# A nanobody against a MarR-type protein from Latilactobacillus fuchuensis

The starting design was a 112-residue nanobody (VHH) that the calculation could not place confidently on its target, an HTH marR-type domain-containing protein from Latilactobacillus fuchuensis. All structures and binding outcomes here were computed, and none was measured.

Target sequence: MVNQLEKMISIYNRMIREYLNRELRPYNLSESNFYYVLFICDQPGISQKQLLHQLFRQQSIVTKAVNYLIKNDWIEMVIDPNDKRQRLLYPTEHAKAVYPAIKKIAMAGSDYAQTGLTPTETETLNHLVEKAVKHLAPPDQSFE

Starting nanobody: EVQLVESGGGLVQAGGSLRLSCVASGISIKDSFMAWYRQPPGNERDWVATINNNGTAYADSVKGRFTVSRDNAKNTLYLQMNSLEPEDTATYYCWDQKEKIWGQGTLVTVSS

In silico complex, binder last:
Amino acid sequence: MVNQLEKMISIYNRMIREYLNRELRPYNLSESNFYYVLFICDQPGISQKQLLHQLFRQQSIVTKAVNYLIKNDWIEMVIDPNDKRQRLLYPTEHAKAVYPAIKKIAMAGSDYAQTGLTPTETETLNHLVEKAVKHLAPPDQSFE
Amino acid sequence: EVQLVESGGGLVQAGGSLRLSCVASGISIKDSFMAWYRQPPGNERDWVATINNNGTAYADSVKGRFTVSRDNAKNTLYLQMNSLEPEDTATYYCWDQKEKIWGQGTLVTVSS
């Protein structure tokens, strides 16, 4: 029997990612890195370790995104004076200036994802997906 | 040696138009991510528009009235400003991401 749920979730995710990439292209950002700009603007001085924990991503993926954002004047990295192994991340003037526009794109992406769904249907979908994710996650393996 | 030089500012009546130019020297603007910013008198520098090879984006306050473009052969970035309002009064700067440099600015004054 074909797994219709897996197929439809995969397609859904791809459509949302393509929407975000199209909207972010004029900013030299993509769906794979723009949320880092938002998180760092919201939490200036967040460590790279804390960022990885909040995003539940592999360290290599986070490092690649952070390096891109530093190179392209989105964020700055400063060594933590209280722990030289920690790297603190701060937004640049450019990031802070365009933050409202990037946040609006994130909100529009959420609206796009809800296309054709009522608020109740969206809430139910969010609940069911979260329940499934928590069941599939290892009980002793957090996303740190 | 690397410089961005803005020009085309001046005094204009509300409803009028101006075209700003930003000439780059010592660098090529081809494939660059560039932006226009403006600093109203006594205020912080605000983002106006960006341009790269994939498109343009605009601040809400100027959308539909301003158009950013560039001419790679002339190594020049442009800002076409239409339907100008007194709130558009500011010193306008161009910015290049790669070199992390700003121009010296050109003053635009929009009178009522």
């Amino acid at each position: 029997m074909v797994n219709q749920l897996e197929k439809m979730i995969s397609i859904y995710n791809r459509m949302i990612r393509e929407y975000l990439n199209r909207e972010l292209r004029p900013y030299n950002l993509s769906e794979s890195n723009f949320y880092y700009v938002l998180f760092i603007c919201d939490q200036p001085g967040i460590s790279q370790k804390q960022l990885l924990h909040q995003l539940f991503r592999q360290q290599s993926i986070v490092t690649k995104a952070v390096n891109y954002l530093i190179k392209n004047d989105w964020i700055e990295m400063v060594i933590d004076p209280n722990d030289k192994r920690q790297r603190l991340l701060y937004p640049t003037e450019h990031a802070k200036a365009v933050y409202p526009a990037i946040k609006k794109i994130a909100m529009a992406g959420s609206d796009y994802a809800q296309t054709g769904l009522t608020p109740t249907e969206t809430e139910t979908l969010n609940h069911l997906v979260e329940k499934a994710v928590k069941h599939l996650a290892p009980p002793d393996q957090s996303f740190e | 040696e690397v410089q961005l030089v803005e020009s085309g500012g001046g005094l204009v009546q509300a409803g009028g138009s101006l075209r700003l130019s930003c000439v780059a020297s010592g660098i090529s603007i081809k494939d660059s991510f560039m932006a226009w910013y403006r600093q109203p008198p006594g205020n912080e520098r605000d983002w106006v528009a960006t341009i790269n090879n994939n498109g343009t984006a605009y601040a809400d306050s100027v959308k539909g009235r301003f158009t950013v473009s560039r001419d790679n052969a002339k190594n020049t970035l442009y800002l076409q400003m239409n339907s100008l309002e007194p709130e558009d009064t500011a010193t306008y700067y161009c910015w290049d991401q790669k070199e992390k440099i700003w121009g010296q600015g050109t003053l635009v004054t929009v009178s009522s």

Numbering runs sequentially along each chain, without an antibody scheme. Each round made substitutions in the template, the best design up to that point, and was compared with it.

## 1. F33T

F33T, in CDR1, was predicted to improve binding greatly and became the template. The nanobody now had a defined pose, with T33 against the target's loop residue N28. A small polar side chain probably suited this amide neighbor better than a bulky ring did.

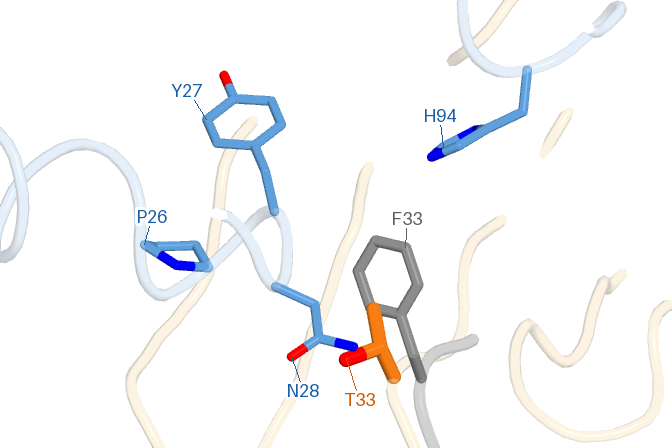
F33T near target P26, Y27, N28 and H94, with the old side chain gray, the new one orange and target residues blue. In every panel, a dashed line is a polar contact in that particular model; the text goes by what most predictions agree on, which may be fewer bonds.

## 2. N54Y

N54Y, in CDR2, left predicted binding about the same and was not kept. Asparagine and tyrosine both rested against target R25, so the larger ring apparently added little.

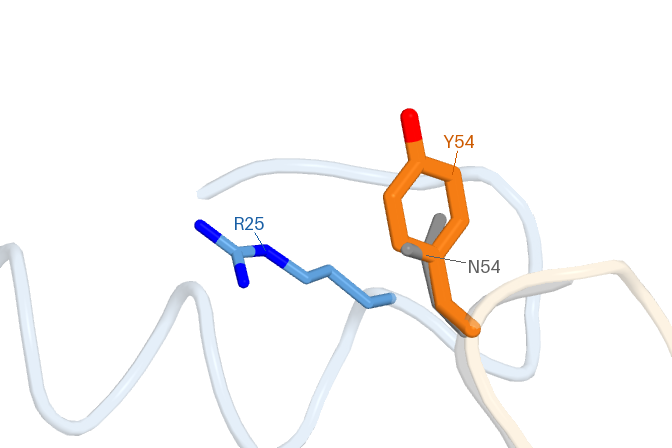
N54Y beside target R25.

## 3. A57P and E99A

Together, A57P in CDR2 and E99A in CDR3 were strongly disfavored by the calculation. The binder's A57 had touched target Y27, while its E99 had no consistent partner. The variant lacked a reliable pose, and this round could not separate the two effects.

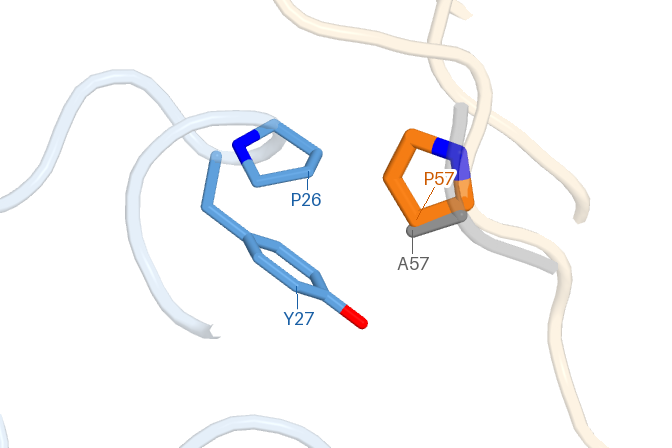
A57P near target P26 and Y27.

## 4. N52T and G55S

With N52T and G55S, both in CDR2, predicted binding was stronger, and both were carried forward. Threonine kept the asparagine's hydrogen bonds to the backbone of target R25 and P26, and its contact with P26. Glycine had only grazed P26, whereas serine lay against both residues. The binder's A57 also reached P26, while its N54 left R25. The loop seemed to fit this helical patch more closely, though the gain belonged to the pair.

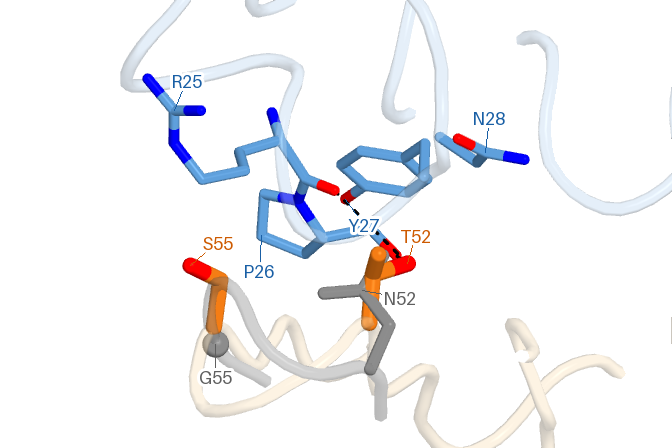
N52T and G55S near target R25, P26, Y27 and N28.

## 5. T33F and N54G

T33F in CDR1 with N54G in CDR2 was expected to give a much weaker binder. Phenylalanine touched target Y27 as well as N28, glycine brushed R25, and the binder's Y37 gained contact with target H94. However, its T52 lost the hydrogen bond to P26, and its S55 left R25. Round 1 made the restored ring the likelier cause, but glycine may also have loosened CDR2.

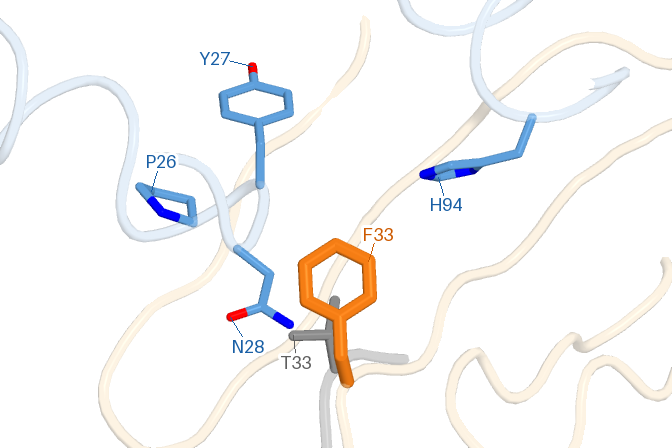
T33F near target P26, Y27, N28 and H94.

## 6. Q97W

Q97W, in CDR3, was predicted to impair binding severely. Glutamine had hydrogen-bonded to target N28 and to the backbone of N72, also lying against N72. No dependable pose remained with tryptophan, which was probably too bulky and could not reproduce the amide's ability to both donate and accept hydrogen bonds.

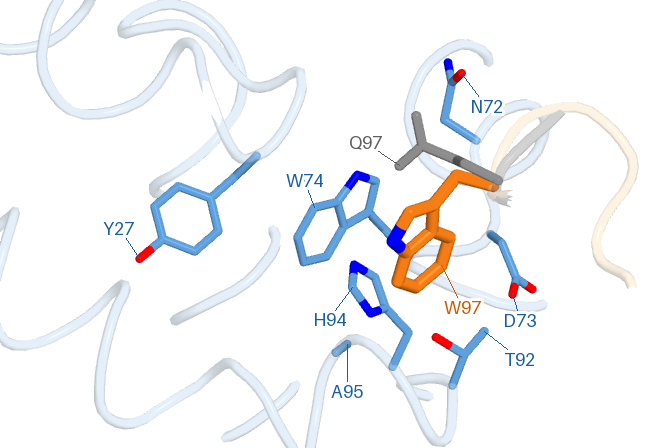
Q97W, laid onto the earlier design's pose, among target Y27, N72, D73, W74, T92, H94 and A95.

## 7. S55W and T56W

Predicted binding was far weaker with S55W and T56W in CDR2. Serine had sat against target R25 and P26, and threonine had just reached P26. The variant could not be placed with confidence. Two adjacent indoles may have crowded the patch, although neither was tested alone.

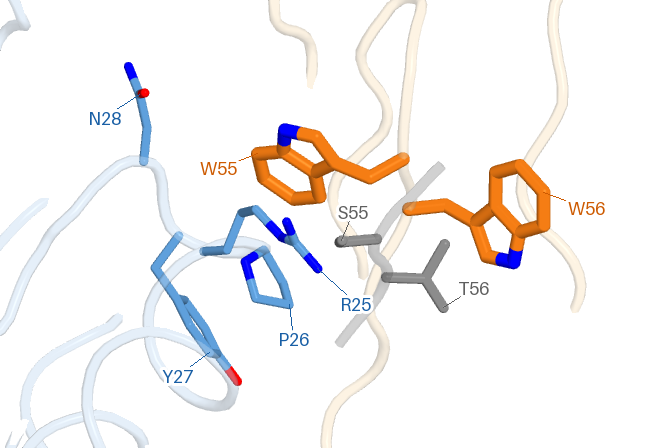
S55W and T56W near target R25, P26, Y27 and N28.

## 8. T50I

T50I, in CDR2, was favored by the calculation and joined the template. Threonine had only skimmed target P26 and Y27, whereas isoleucine packed against both. Exchanging a hydroxyl for hydrocarbon plausibly gave these two rings a better nonpolar partner.

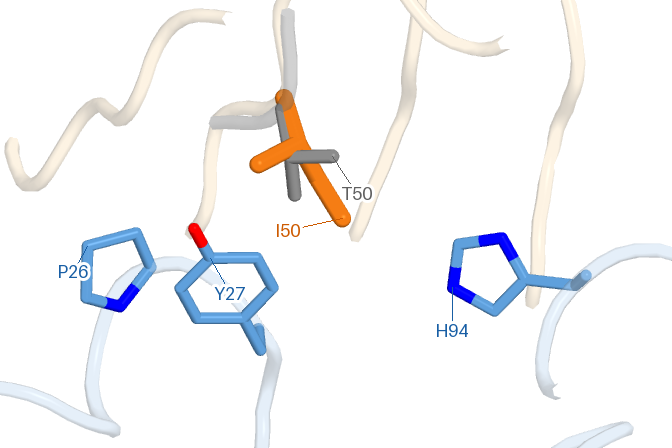
T50I near target P26, Y27 and H94.

## 9. W95N and Q97S

The CDR3 substitutions W95N and Q97S were predicted to weaken binding sharply. Tryptophan had hydrogen-bonded to target D73 and lain against D73 and H94, while glutamine had bridged N28 and N72. The variant had no trustworthy pose. The shorter side chains, though polar, probably could not span the same distances, and their separate costs remained unknown.

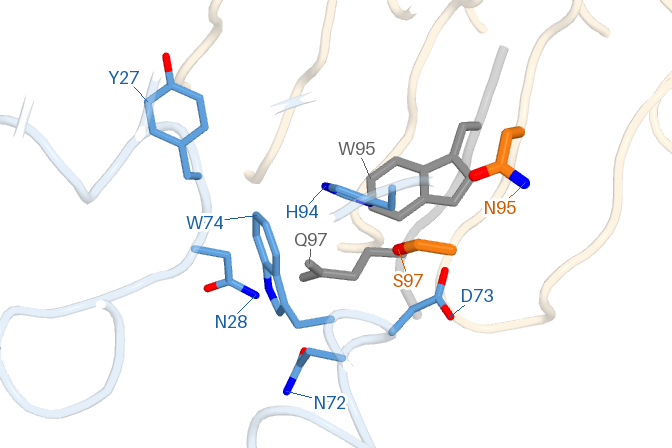
W95N and Q97S among target Y27, N28, N72, D73, W74 and H94.

## 10. I50V

Predicted binding was essentially unchanged by I50V in CDR2, and isoleucine stayed. Valine maintained the packing on target P26 and Y27. Since valine is close to threonine in size, nonpolar character seemed to matter more here than length.

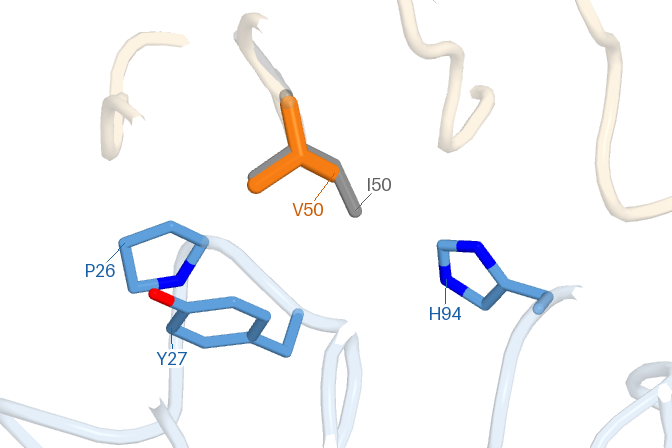
I50V near target P26, Y27 and H94.

## 11. T52N

Reversing an earlier CDR2 substitution, T52N made no appreciable difference to predicted binding, so threonine remained. Both residues touched target P26, while the backbone hydrogen bond moved from P26 to R25. This tolerance suggested that G55S had supplied more of the gain in round 4, although the template had changed since then.

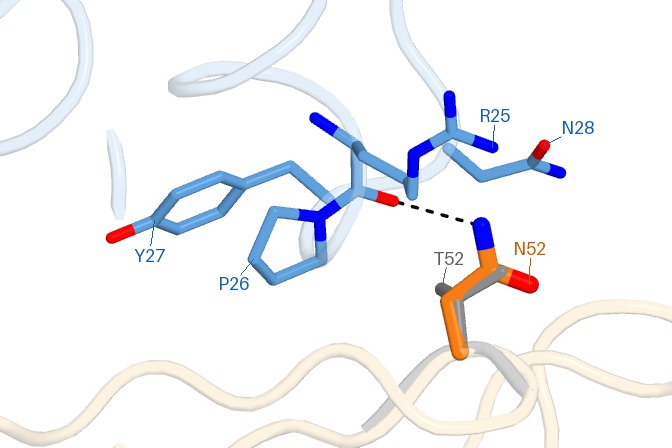
T52N near target R25, P26, Y27 and N28.

## 12. S28T

The calculation was indifferent to S28T in the binder's CDR1, and it was not adopted. Neither side chain made lasting contact with the target, so the added methyl group presumably had nothing to act on.

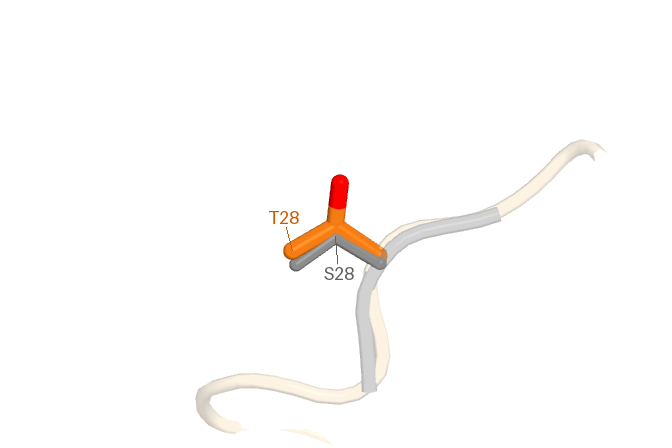
S28T, with no target residue close enough to be drawn.

## 13. N54Y

On the current template, N54Y in CDR2 was predicted to impair binding and was dropped. Neither residue engaged the target steadily, yet the binder lost I50's packing on target P26, T52's hydrogen bond to P26 and S55's contact with R25. Because the same substitution had been neutral in round 2, the cost probably arose indirectly, by disturbing the revised CDR2.

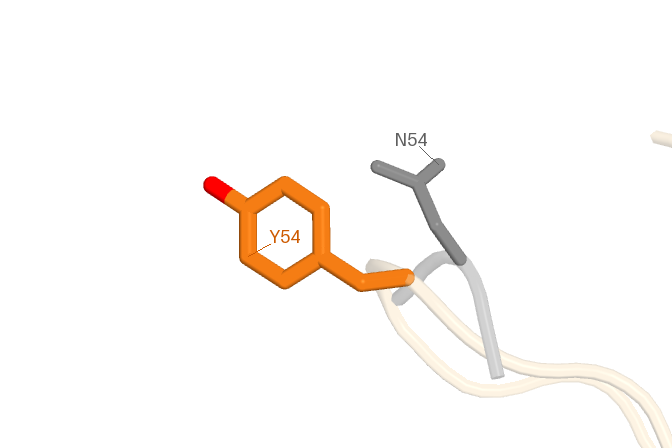
N54Y, with no target residue near enough to be shown.

## 14. A57P

A57P alone, in CDR2, was expected to make a weaker binder. Like alanine, proline touched target P26 and Y27, but the binder's T33 lost contact with N28, its W47 with Y27 and its I50 with P26. Proline's constrained backbone may have shifted the surrounding binding face.

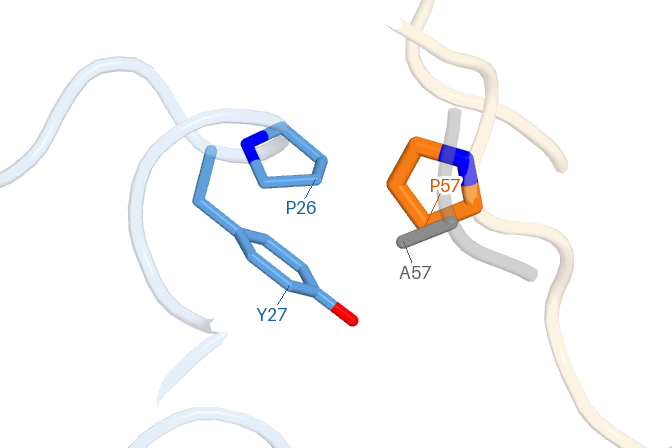
A57P beside target P26 and Y27.

## 15. A57R

The calculation disfavored A57R in CDR2 by a wide margin. Alanine had fitted against target P26 and Y27, but arginine yielded no settled pose. A long, charged side chain was probably hard to accommodate where a methyl group had sufficed.

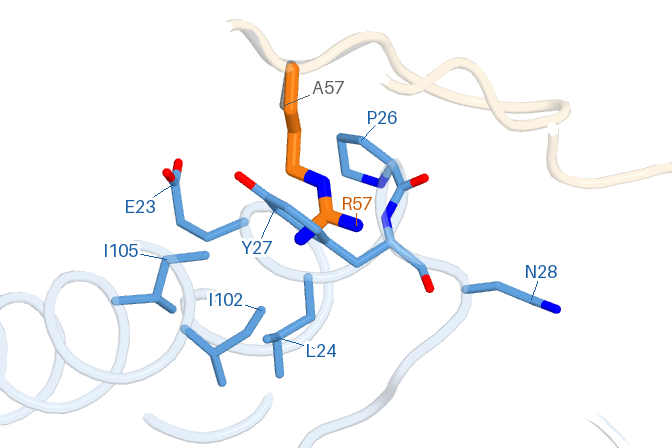
A57R, laid onto the earlier design's pose, near target E23, L24, P26, Y27, N28, I102 and I105.

## 16. N54Y and A57P

Combining N54Y and A57P in CDR2 was predicted to weaken binding, and the template stood. Tyrosine reached target R25, proline kept alanine's contacts with P26 and Y27, and the binder's K100 gained contact with target K71. However, the binder's T33, W47 and I50 lost the same contacts as in round 14, suggesting that proline's disturbance persisted.

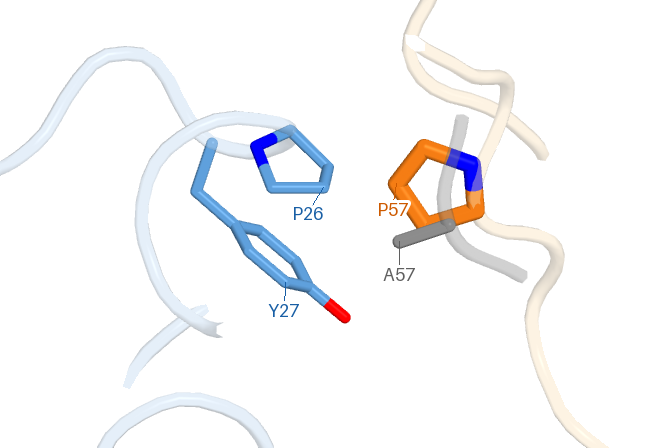
A57P next to target P26 and Y27.

## The resulting design

The best design came from round 8 and carried F33T, T50I, N52T and G55S. It had a confident modelled interface, and its predicted binding was far stronger than that of the start.

Final nanobody: EVQLVESGGGLVQAGGSLRLSCVASGISIKDSTMAWYRQPPGNERDWVAIITNNSTAYADSVKGRFTVSRDNAKNTLYLQMNSLEPEDTATYYCWDQKEKIWGQGTLVTVSS

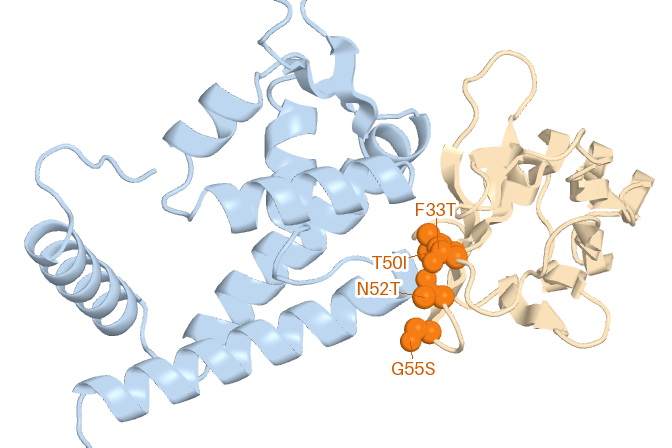
The whole final complex, with the target pale blue, the binder pale orange and side chains that differ from the start as orange spheres.

## What the predictions favor

Against target R25 to N28, the predictions favored compact binder side chains: threonine at 33, isoleucine or valine at 50, threonine or asparagine at 52 for a backbone hydrogen bond, serine at 55 and alanine at 57. In CDR3 they favored retaining W95 against target D73 and H94, and Q97 between target N28 and N72.

Other modelled contacts were never varied, so their importance remained untested. The binder's Y37 hydrogen-bonded to target H94, and its W47 packed against Y27, A97, V98 and A101. Its R45 and D60 formed salt bridges with target E93 and K104, respectively. Its K100 hydrogen-bonded to the backbone of target I70, and its W102 lay against E93.

The calculation argued against phenylalanine at binder position 33, proline or arginine at 57, tyrosine at 54 in the revised CDR2, paired tryptophans at 55 and 56, tryptophan at 97, and shortening 95 and 97 together. Overall, it favored close packing on target P26 and Y27 that left the neighboring hydrogen bonds intact.